# Editing a nanobody against ribulose-phosphate 3-epimerase

Our starting design is a nanobody modelled against a bacterial ribulose-phosphate 3-epimerase, resting on a patch of helices, loops and strands. All structures and outcomes here come from computation, not measurement.

Target: MLNSKILIAPSILSADFSDLKNEIKKVEDAGADWIHVDVMDGSFVPNITIGAPVVKCIRKITKLPLDVHLMIVDPDKHIKDFASAGADIITVHAEACKHLQRTLALIKEFGCKAGVSFNPHTPVDLLKYVLEIVDLVLLMTVNPGFGGQTFISSVVPKISEVKKMFQDANLTEKYIEVDGGINTNTAPIVRSAGANVLVAGNAIYGLKTQSEIQQTINKMKA

Starting nanobody: QVQLQESGGGLVQPGGSLRLSCAASGSIFEIYSMGWYRQVPGKERELVATIADSGTTYFADSARGRFTISRGNAKNTVYLQMNNLKPEDTAVYYCWSVPSSPHEFRTWGQGTQVTVSS

Co-folded model of the target and the binder:
């Protein structure tokens, strides 16, 4: 039986980095469930963003789960630092892992929930060999590296494929996360396909007031 | 809810030994890994050691060779044996655990003070 509760994880990539304390409190007070942290190294993706020192600062600001998404090469080298910084979930890209099962085990050994992410073009077939150890599957609905991109609807069947894999294996407590172009228009589509964690950047941080943010969060959960 | 209870802290002279214990209770889920962090006032937390259900361990460079970590037979208790203690080991030591369930995040104990001074 799948987890039916929908979680909203605002991506601070879209926040004002000069004022992270207020930006995080604003979404927390508006009812956000997780804080999504996009880590980019300039090699796996074109941009460089946030490292473990920034995660340490964020940890002091909020008690919400920190959903750390590593868009980096050689992620094994960095897992300890992000876990020590206070990450609750560490998600690595399948495309960046030579030994995915070992990497997922390493994440869990350092006390974090283990996630694996797939770029839009990457098939999810390899998931069948790590279904039990993984806590979360993140399906990118844009190509990673930049905020503000348009949702890639051809990923939607992949969401349903992952849901079926978990159902068939009787692993109904796992998370299916989506990131990229998620807003009040695309949220119903991904929820219907089986996603239960929705990452939203500009759809949340582009709004002016806490009340508008709360209303948008509630609508995306509907 | 997992609840963690530490014990075994105290005052010890340089070169001495302490054994910290931590017991997890209240969980209906298997615990995947347990471990220890420490924090010196005014400084950031430092990971000290971890142990997984499989028996796989990790030690920070500052602890390797001097500390050992083990789990009790019931696997809901973790021990940190600290030998050849130095003044820089003075800190509050926090136990942590993470259940196997995806919905249960890492939890922390209240901490136990270790003081190494002459």
């Amino acid at each position: 039986m799948l987890n039916s509760k929908i979680l909203i994880a605002p991506s601070i990539l879209s926040a004002d980095f000069s004022d992270l304390k207020n930006e995080i409190k604003k979404v927390e007070d508006a009812g956000a469930d997780w804080i999504h942290v996009d880590v980019m190294d300039g090699s796996f993706v074109p941009n460089i963003t946030i490292g473990a020192p920034v995660v340490k600062c964020i940890r002091k600001i909020t008690k919400l789960p920190l959903d750390v998404h590593l868009m980096i090469v050689d992620p094994d080298k960095h897992i300890k630092d992000f876990a020590s910084a206070g990450a609750d979930i560490i998600t690595v890209h399948a495309e960046a892992c030579k030994h995915l099962q070992r990497t997922l085990a390493l994440i869990k050994e350092f006390g974090c929930k283990a996630g694996v992410s797939f770029n839009p073009h990457t098939p999810v077939d390899l998931l069948k060999y790590v279904l039990e150890i993984v806590d979360l599957v993140l399906l990118m609905t844009v190509n990673p590296g930049f905020g503000g991109q348009t949702f890639i609807s051809s990923v939607v069947p992949k969401i349903s494929e992952v849901k079926k894999m978990f159902q068939d294996a009787n692993l109904t407590e796992k998370y299916i996360e989506v990131d990229g172009g998620i807003n009040t228009n695309t949220a119903p589509i991904v929820r219907s396909a089986g996603a239960n964690v929705l990452v939203a950047g500009n759809a949340i941080y582009g709004l002016k007031t806490q009340s508008e943010i709360q209303q948008t969060i509630n609508k995306m959960k509907a | 809810q997992v609840q963690l209870q530490e014990s075994g802290g105290g005052l010890v002279q340089p070169g001495g030994s302490l054994r910290l214990s931590c017991a997890a209770s209240g969980s209906i889920f298997e615990i995947y890994s347990m471990g220890w962090y420490r924090q010196v006032p005014g400084k950031e937390r430092e990971l000290v050691a971890t142990i997984a259900d499989s028996g796989t361990t990790y030690f920070a460079d500052s602890a390797r060779g001097r500390f050992t970590i083990s789990r009790g037979n019931a696997k809901n208790t973790v021990y940190l044996q600290m030998n050849n203690l130095k003044p820089e080991d003075t800190a509050v030591y926090y136990c942590w655990s993470v259940p196997s369930s995806p919905h249960e995040f890492r939890t922390w104990g209240q901490g136990t003070q270790v003081t190494v001074s002459s």

Numbering is sequential along each chain, rather than following an antibody scheme. The nanobody's CDR1 meets target K108, CDR2 lies against target E109 and F110, and framework E44 forms a salt bridge with target K56. CDR3 runs past target G111 and K113 toward E173. Each step edits the nanobody's best design so far, called the template.

## Step 1

How does Y32D, H103I, R106N compare with the template in affinity? It is predicted to fall far short, with no reliable pose. In the template, Y32 rests on target K108, H103 hydrogen-bonds to target E173 and Y175, and R106 to the backbone of target A83, A87 and F110. Asparagine probably lacks arginine's reach, but the edits share the blame.

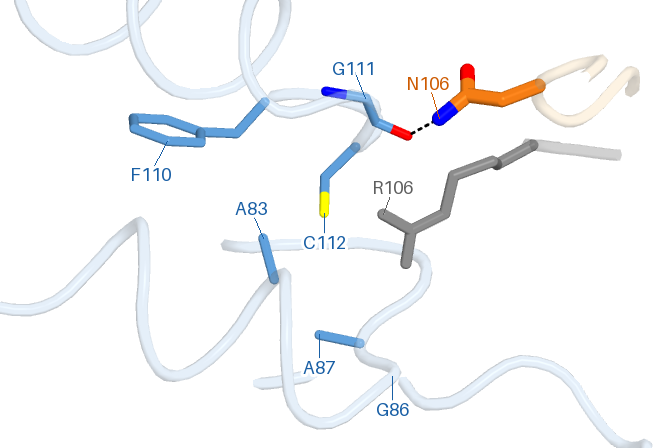
R106N near target A83, A87 and F110, with the old side chain gray, the new one orange and target residues blue. In every panel, a dashed line is a polar contact in that particular model; the text goes by what most predictions agree on, which may be fewer bonds.

## Step 2

Is V98L, P102A, H103G worse at binding? No, it is predicted to be better, and becomes the template. Valine touched only target G111; the longer leucine also reaches K108, C112 and K113. A102 keeps target D135 and K174, while G103 gives up histidine's hydrogen bonds. Leucine's wider packing may outweigh that loss.

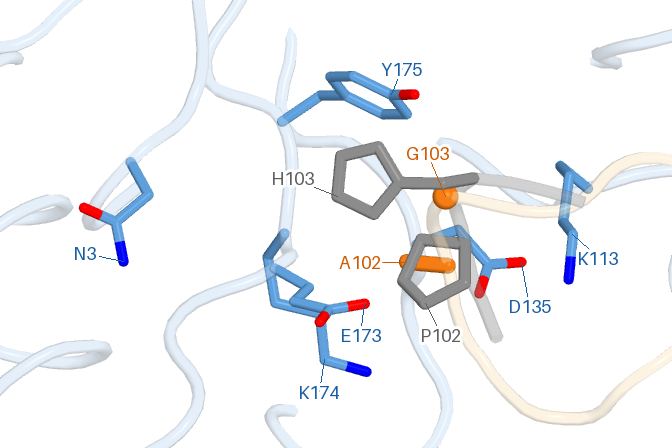
P102A and H103G near target D135, E173, K174 and Y175.

## Step 3

Is F105Y, R106H worth synthesizing, judging by predicted affinity? No, it is expected to bind far worse, and its placement is uncertain. The template's F105 nestles among target W34, P65, D88, I89 and K113, where an added hydroxyl may not fit. Histidine may also be too short for arginine's backbone bonds.

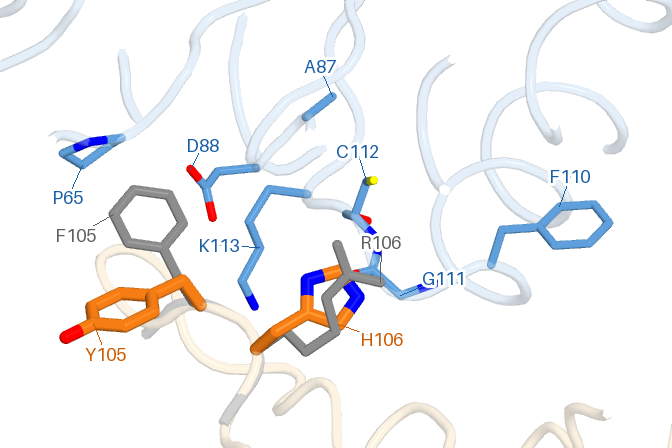
F105Y and R106H, overlaid on the template's pose, near target P65, D88 and F110.

## Step 4

Is Y58H, S100T predicted to be a stronger binder? Yes, the model favors it, and both edits carry forward. H58 keeps tyrosine's packing on target F110 and exchanges contact with K80 for a hydrogen bond to E109. That bond is the likelier cause, since position 100 only grazes the target either way.

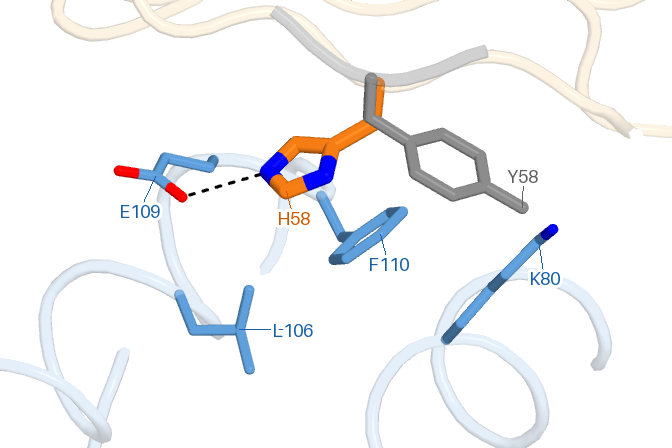
Y58H beside target K80, E109 and F110.

## Step 5

How does Y32S, A102G, F105Y compare? Its computed binding falls far below the template's, without a dependable pose. Serine removes the ring against target K108, and glycine the methyl near target D135 and K174. F105Y recurs, which is suggestive, though it is never tested alone.

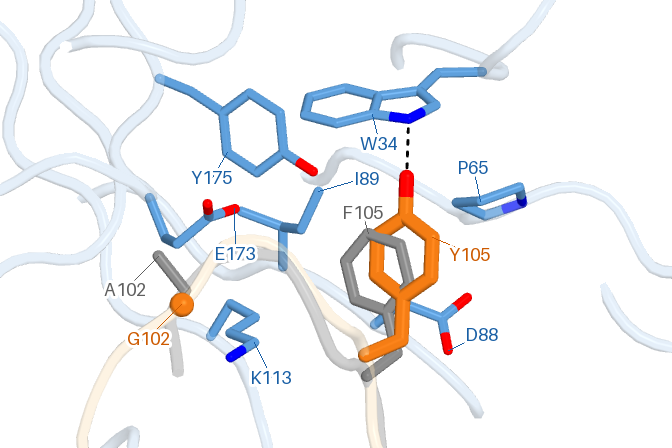
F105Y and A102G near target W34, P65, I89 and E173.

## Step 6

Does T56A, L98V bind worse? Yes, it is expected to. Alanine nearly loses threonine's contact with target E109, and valine retreats to target G111 alone. Nanobody R106 also loses its bond to G111. Despite small gains elsewhere, the shorter side chains seem to leave the interface less filled.

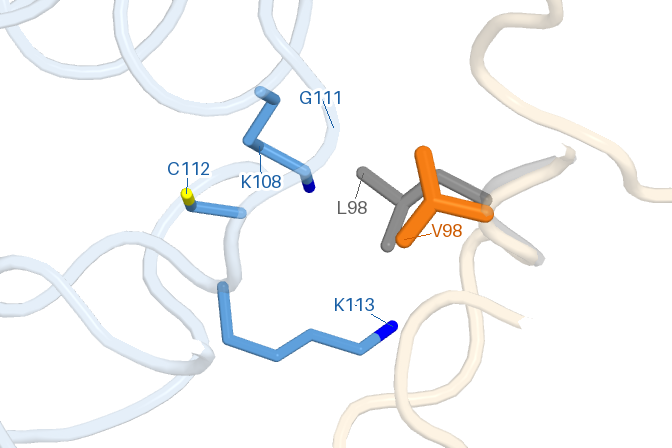
L98V beside target K108, G111, C112 and K113.

## Step 7

Is Y32I, S33Q, L98S worth making? No, predicted binding is much weaker. I32 leaves target K108, Q33 loses serine's hydrogen bond to that residue's backbone, and S98 reaches only target G111. Nanobody A102 gains bonds to target E173 and Y175, apparently too little compensation.

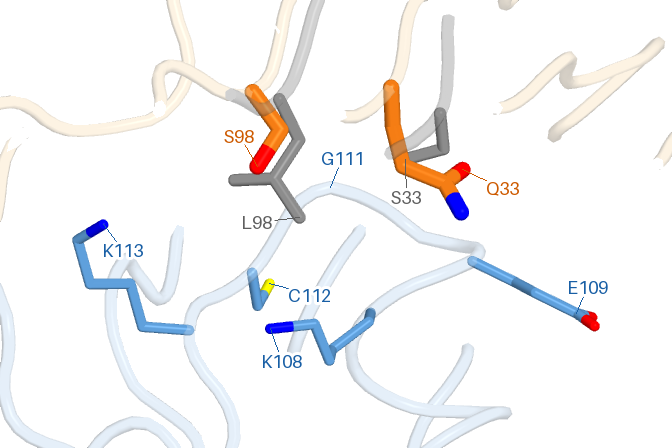
L98S and S33Q near target K108, E109 and G111.

## Step 8

Is H58Y, L98G, S101Y stronger? No, it is modelled as far weaker, with no settled position. The edits remove histidine's bond to target E109, leucine's packing around target G111, and the serine that bonds to target E173. Any could matter.

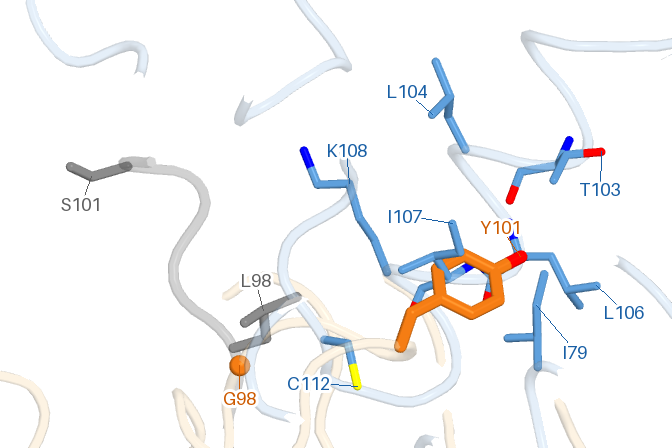
S101Y and L98G, overlaid on the template's pose, with target I107, K108 and C112.

## Step 9

Where does Y32R, T56P stand against the template? It falls short in predicted affinity. Both positions keep their partners, target K108 and E109 respectively. But arginine puts a positive charge beside that lysine, so repulsion is a plausible cost.

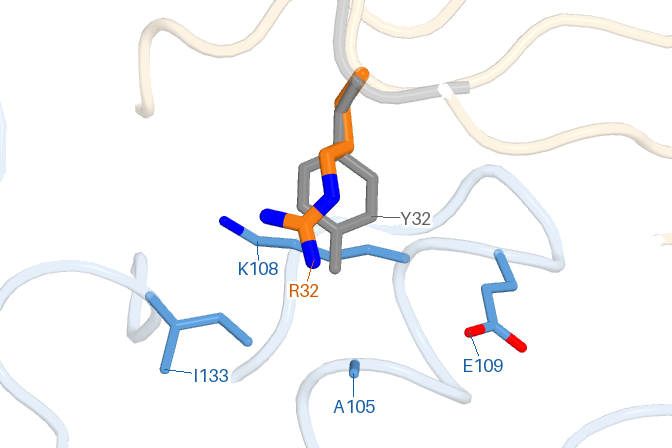
Y32R near target K108 and E109.

## Step 10

Is A102T, E104W, R106N worse? Yes, by prediction. T102 adds hydrogen bonds to target D135 and K174, and W104 preserves the main-chain bond to target K113. N106, however, bonds only to target G111, losing A87 and F110. Arginine's reach may matter more than the added bonds.

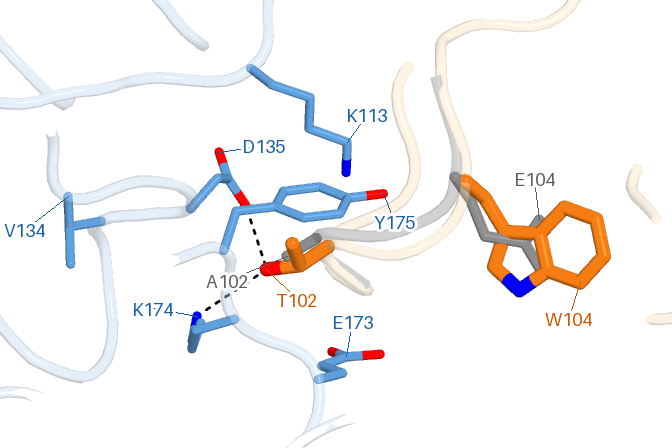
A102T and E104W near target K113, D135 and K174.

## Step 11

Does L98W, T100I, F105L merit synthesis? No, it is predicted to bind much worse, and no trustworthy pose emerges. Tryptophan may crowd leucine's place by target G111, while L105 may underfill the ring's site by target P65 and I89. T100 had little contact to lose.

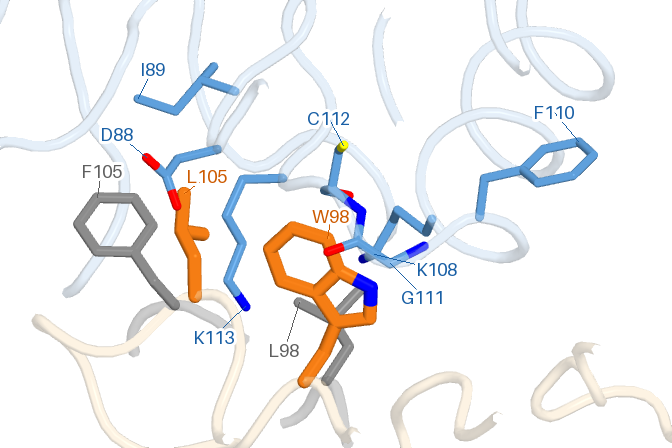
L98W and F105L, overlaid on the template's pose, near target I89, G111 and K113.

## Step 12

Is F29Y, E30P, S101G a stronger binder? Yes, it is predicted to be, and becomes the template. F29 had no lasting contact; tyrosine's hydroxyl now hydrogen-bonds to target E173. G101 gives up serine's bond to E173 but keeps its main-chain bond to target K113. Position 30 stays clear of the target, so contacts cannot explain proline's contribution.

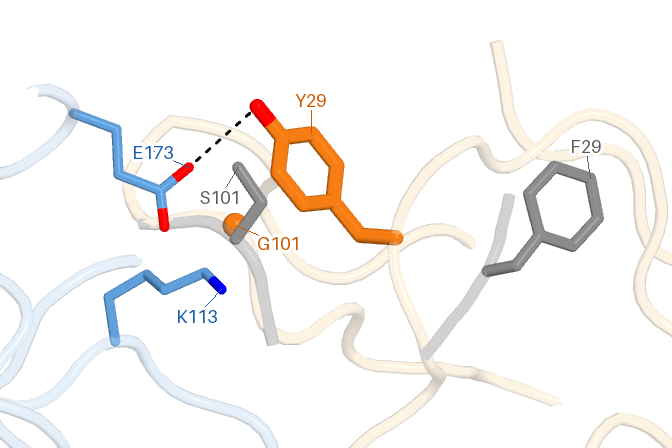
S101G and F29Y with target K113 and E173.

## Step 13

How does L98Y, E104D, R106F measure up? Predicted binding is far poorer, and the pose is unresolved. Phenylalanine cannot donate arginine's hydrogen bonds to the target backbone, and tyrosine may be too bulky beside target G111. E104 bonded through its main chain, which aspartate shares.

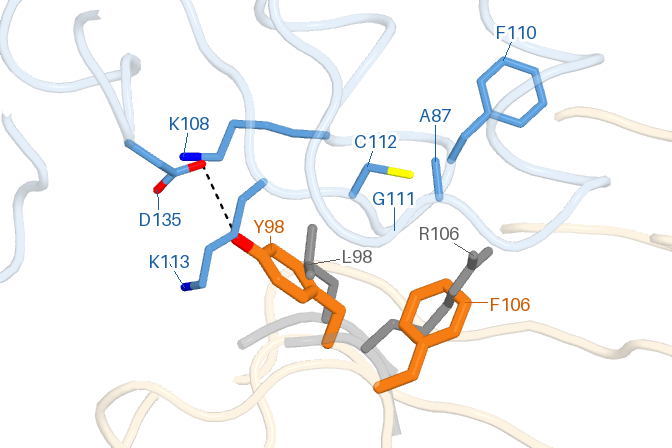
L98Y and R106F near target A87, F110 and G111.

## Step 14

Is Y29W, T56L, L98K worse? Yes, far worse in the model, which cannot place it securely. Tryptophan removes the hydroxyl bonded to target E173, and leucine replaces the threonine against target E109. K98 would bring positive charge near target K108 and K113, possibly repelling both.

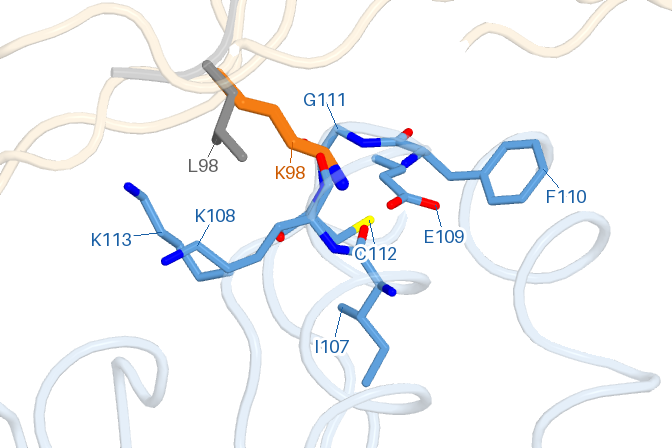
L98K, overlaid on the template's pose, near target K108 and K113.

## Step 15

Would Y29H, G103I, F105H be worth synthesizing? No, its expected binding is much weaker. H29 loses target E173, although I103 now leans on it. H105 retains target P65 and I89 but loses W34, D88 and K113, suggesting that a smaller, polar ring fills this site poorly.

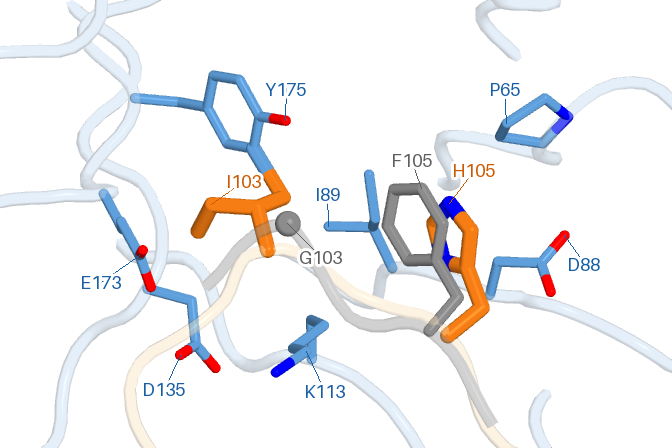
F105H and G103I near target P65, I89 and E173.

## Step 16

Is Y32K, T50N, L98S stronger? No, it is computed to be far weaker. N50 keeps threonine's contact with target F110 and adds a bond to the backbone of E109. Yet K32 only brushes target K108, and S98 scarcely reaches target G111. Lost packing probably dominates.

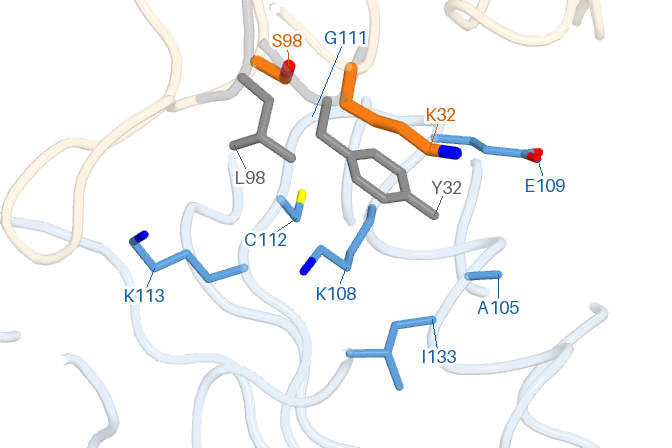
L98S and Y32K near target K108, E109 and G111.

## Step 17

How does T50D, H58I, P99V compare? It trails far behind in predicted affinity, and the pose moves. D50 leaves target F110, whose ring is a poor partner for a charge. I58 loses the bond to target E109 and lies against A83, S84 and F110. V99 keeps its main-chain bond to target K113, but nanobody S33 and Y37 lose their hydrogen bonds.

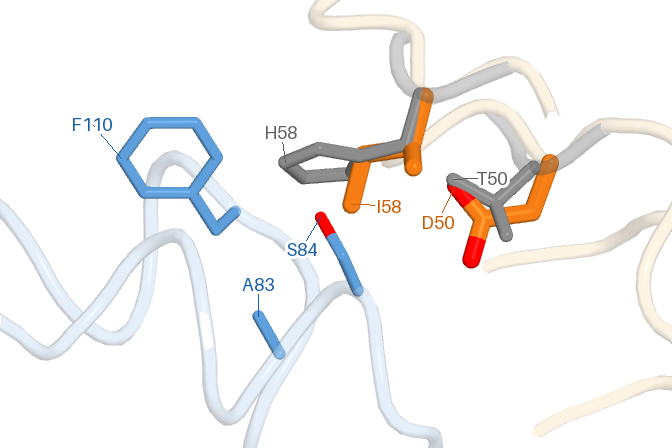
H58I and T50D near target A83, S84 and F110, with the template overlaid on the new pose.

## What this target wants

The best design comes from step 12 and carries F29Y, E30P, Y58H, V98L, S100T, S101G, P102A and H103G. It is predicted to bind far better than the start, with a confidently modelled interface.

Final nanobody: QVQLQESGGGLVQPGGSLRLSCAASGSIYPIYSMGWYRQVPGKERELVATIADSGTTHFADSARGRFTISRGNAKNTVYLQMNNLKPEDTAVYYCWSLPTGAGEFRTWGQGTQVTVSS

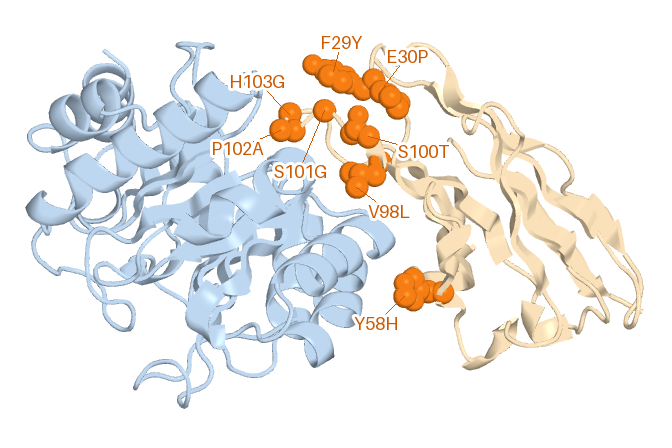
The final complex, target pale blue and nanobody pale orange, with side chains that differ from the start as orange spheres.

Since edits always came in groups, individual preferences are inferences. In CDR3, the predictions favor a medium hydrophobic side chain, L98, over target G111; a nonpolar ring, F105, against target W34, P65 and I89; and a long hydrogen-bond donor, R106, reaching the target backbone. Nanobody positions 99, 101 and 104 hold target K113 through their main chain, and small residues suffice at 101 to 103.

Around this core, the predictions favor nanobody Y29 and H58 bonding to target E173 and E109, Y32 and S33 against target K108, and T50 and T56 beside target F110 and E109. The unedited nanobody residues Y37, E44, L47 and W96 complete the interface.

The predictions disfavor shrinking or enlarging L98, replacing F105 or R106, placing positive charge beside the target's lysines, and trading away packing for an extra hydrogen bond.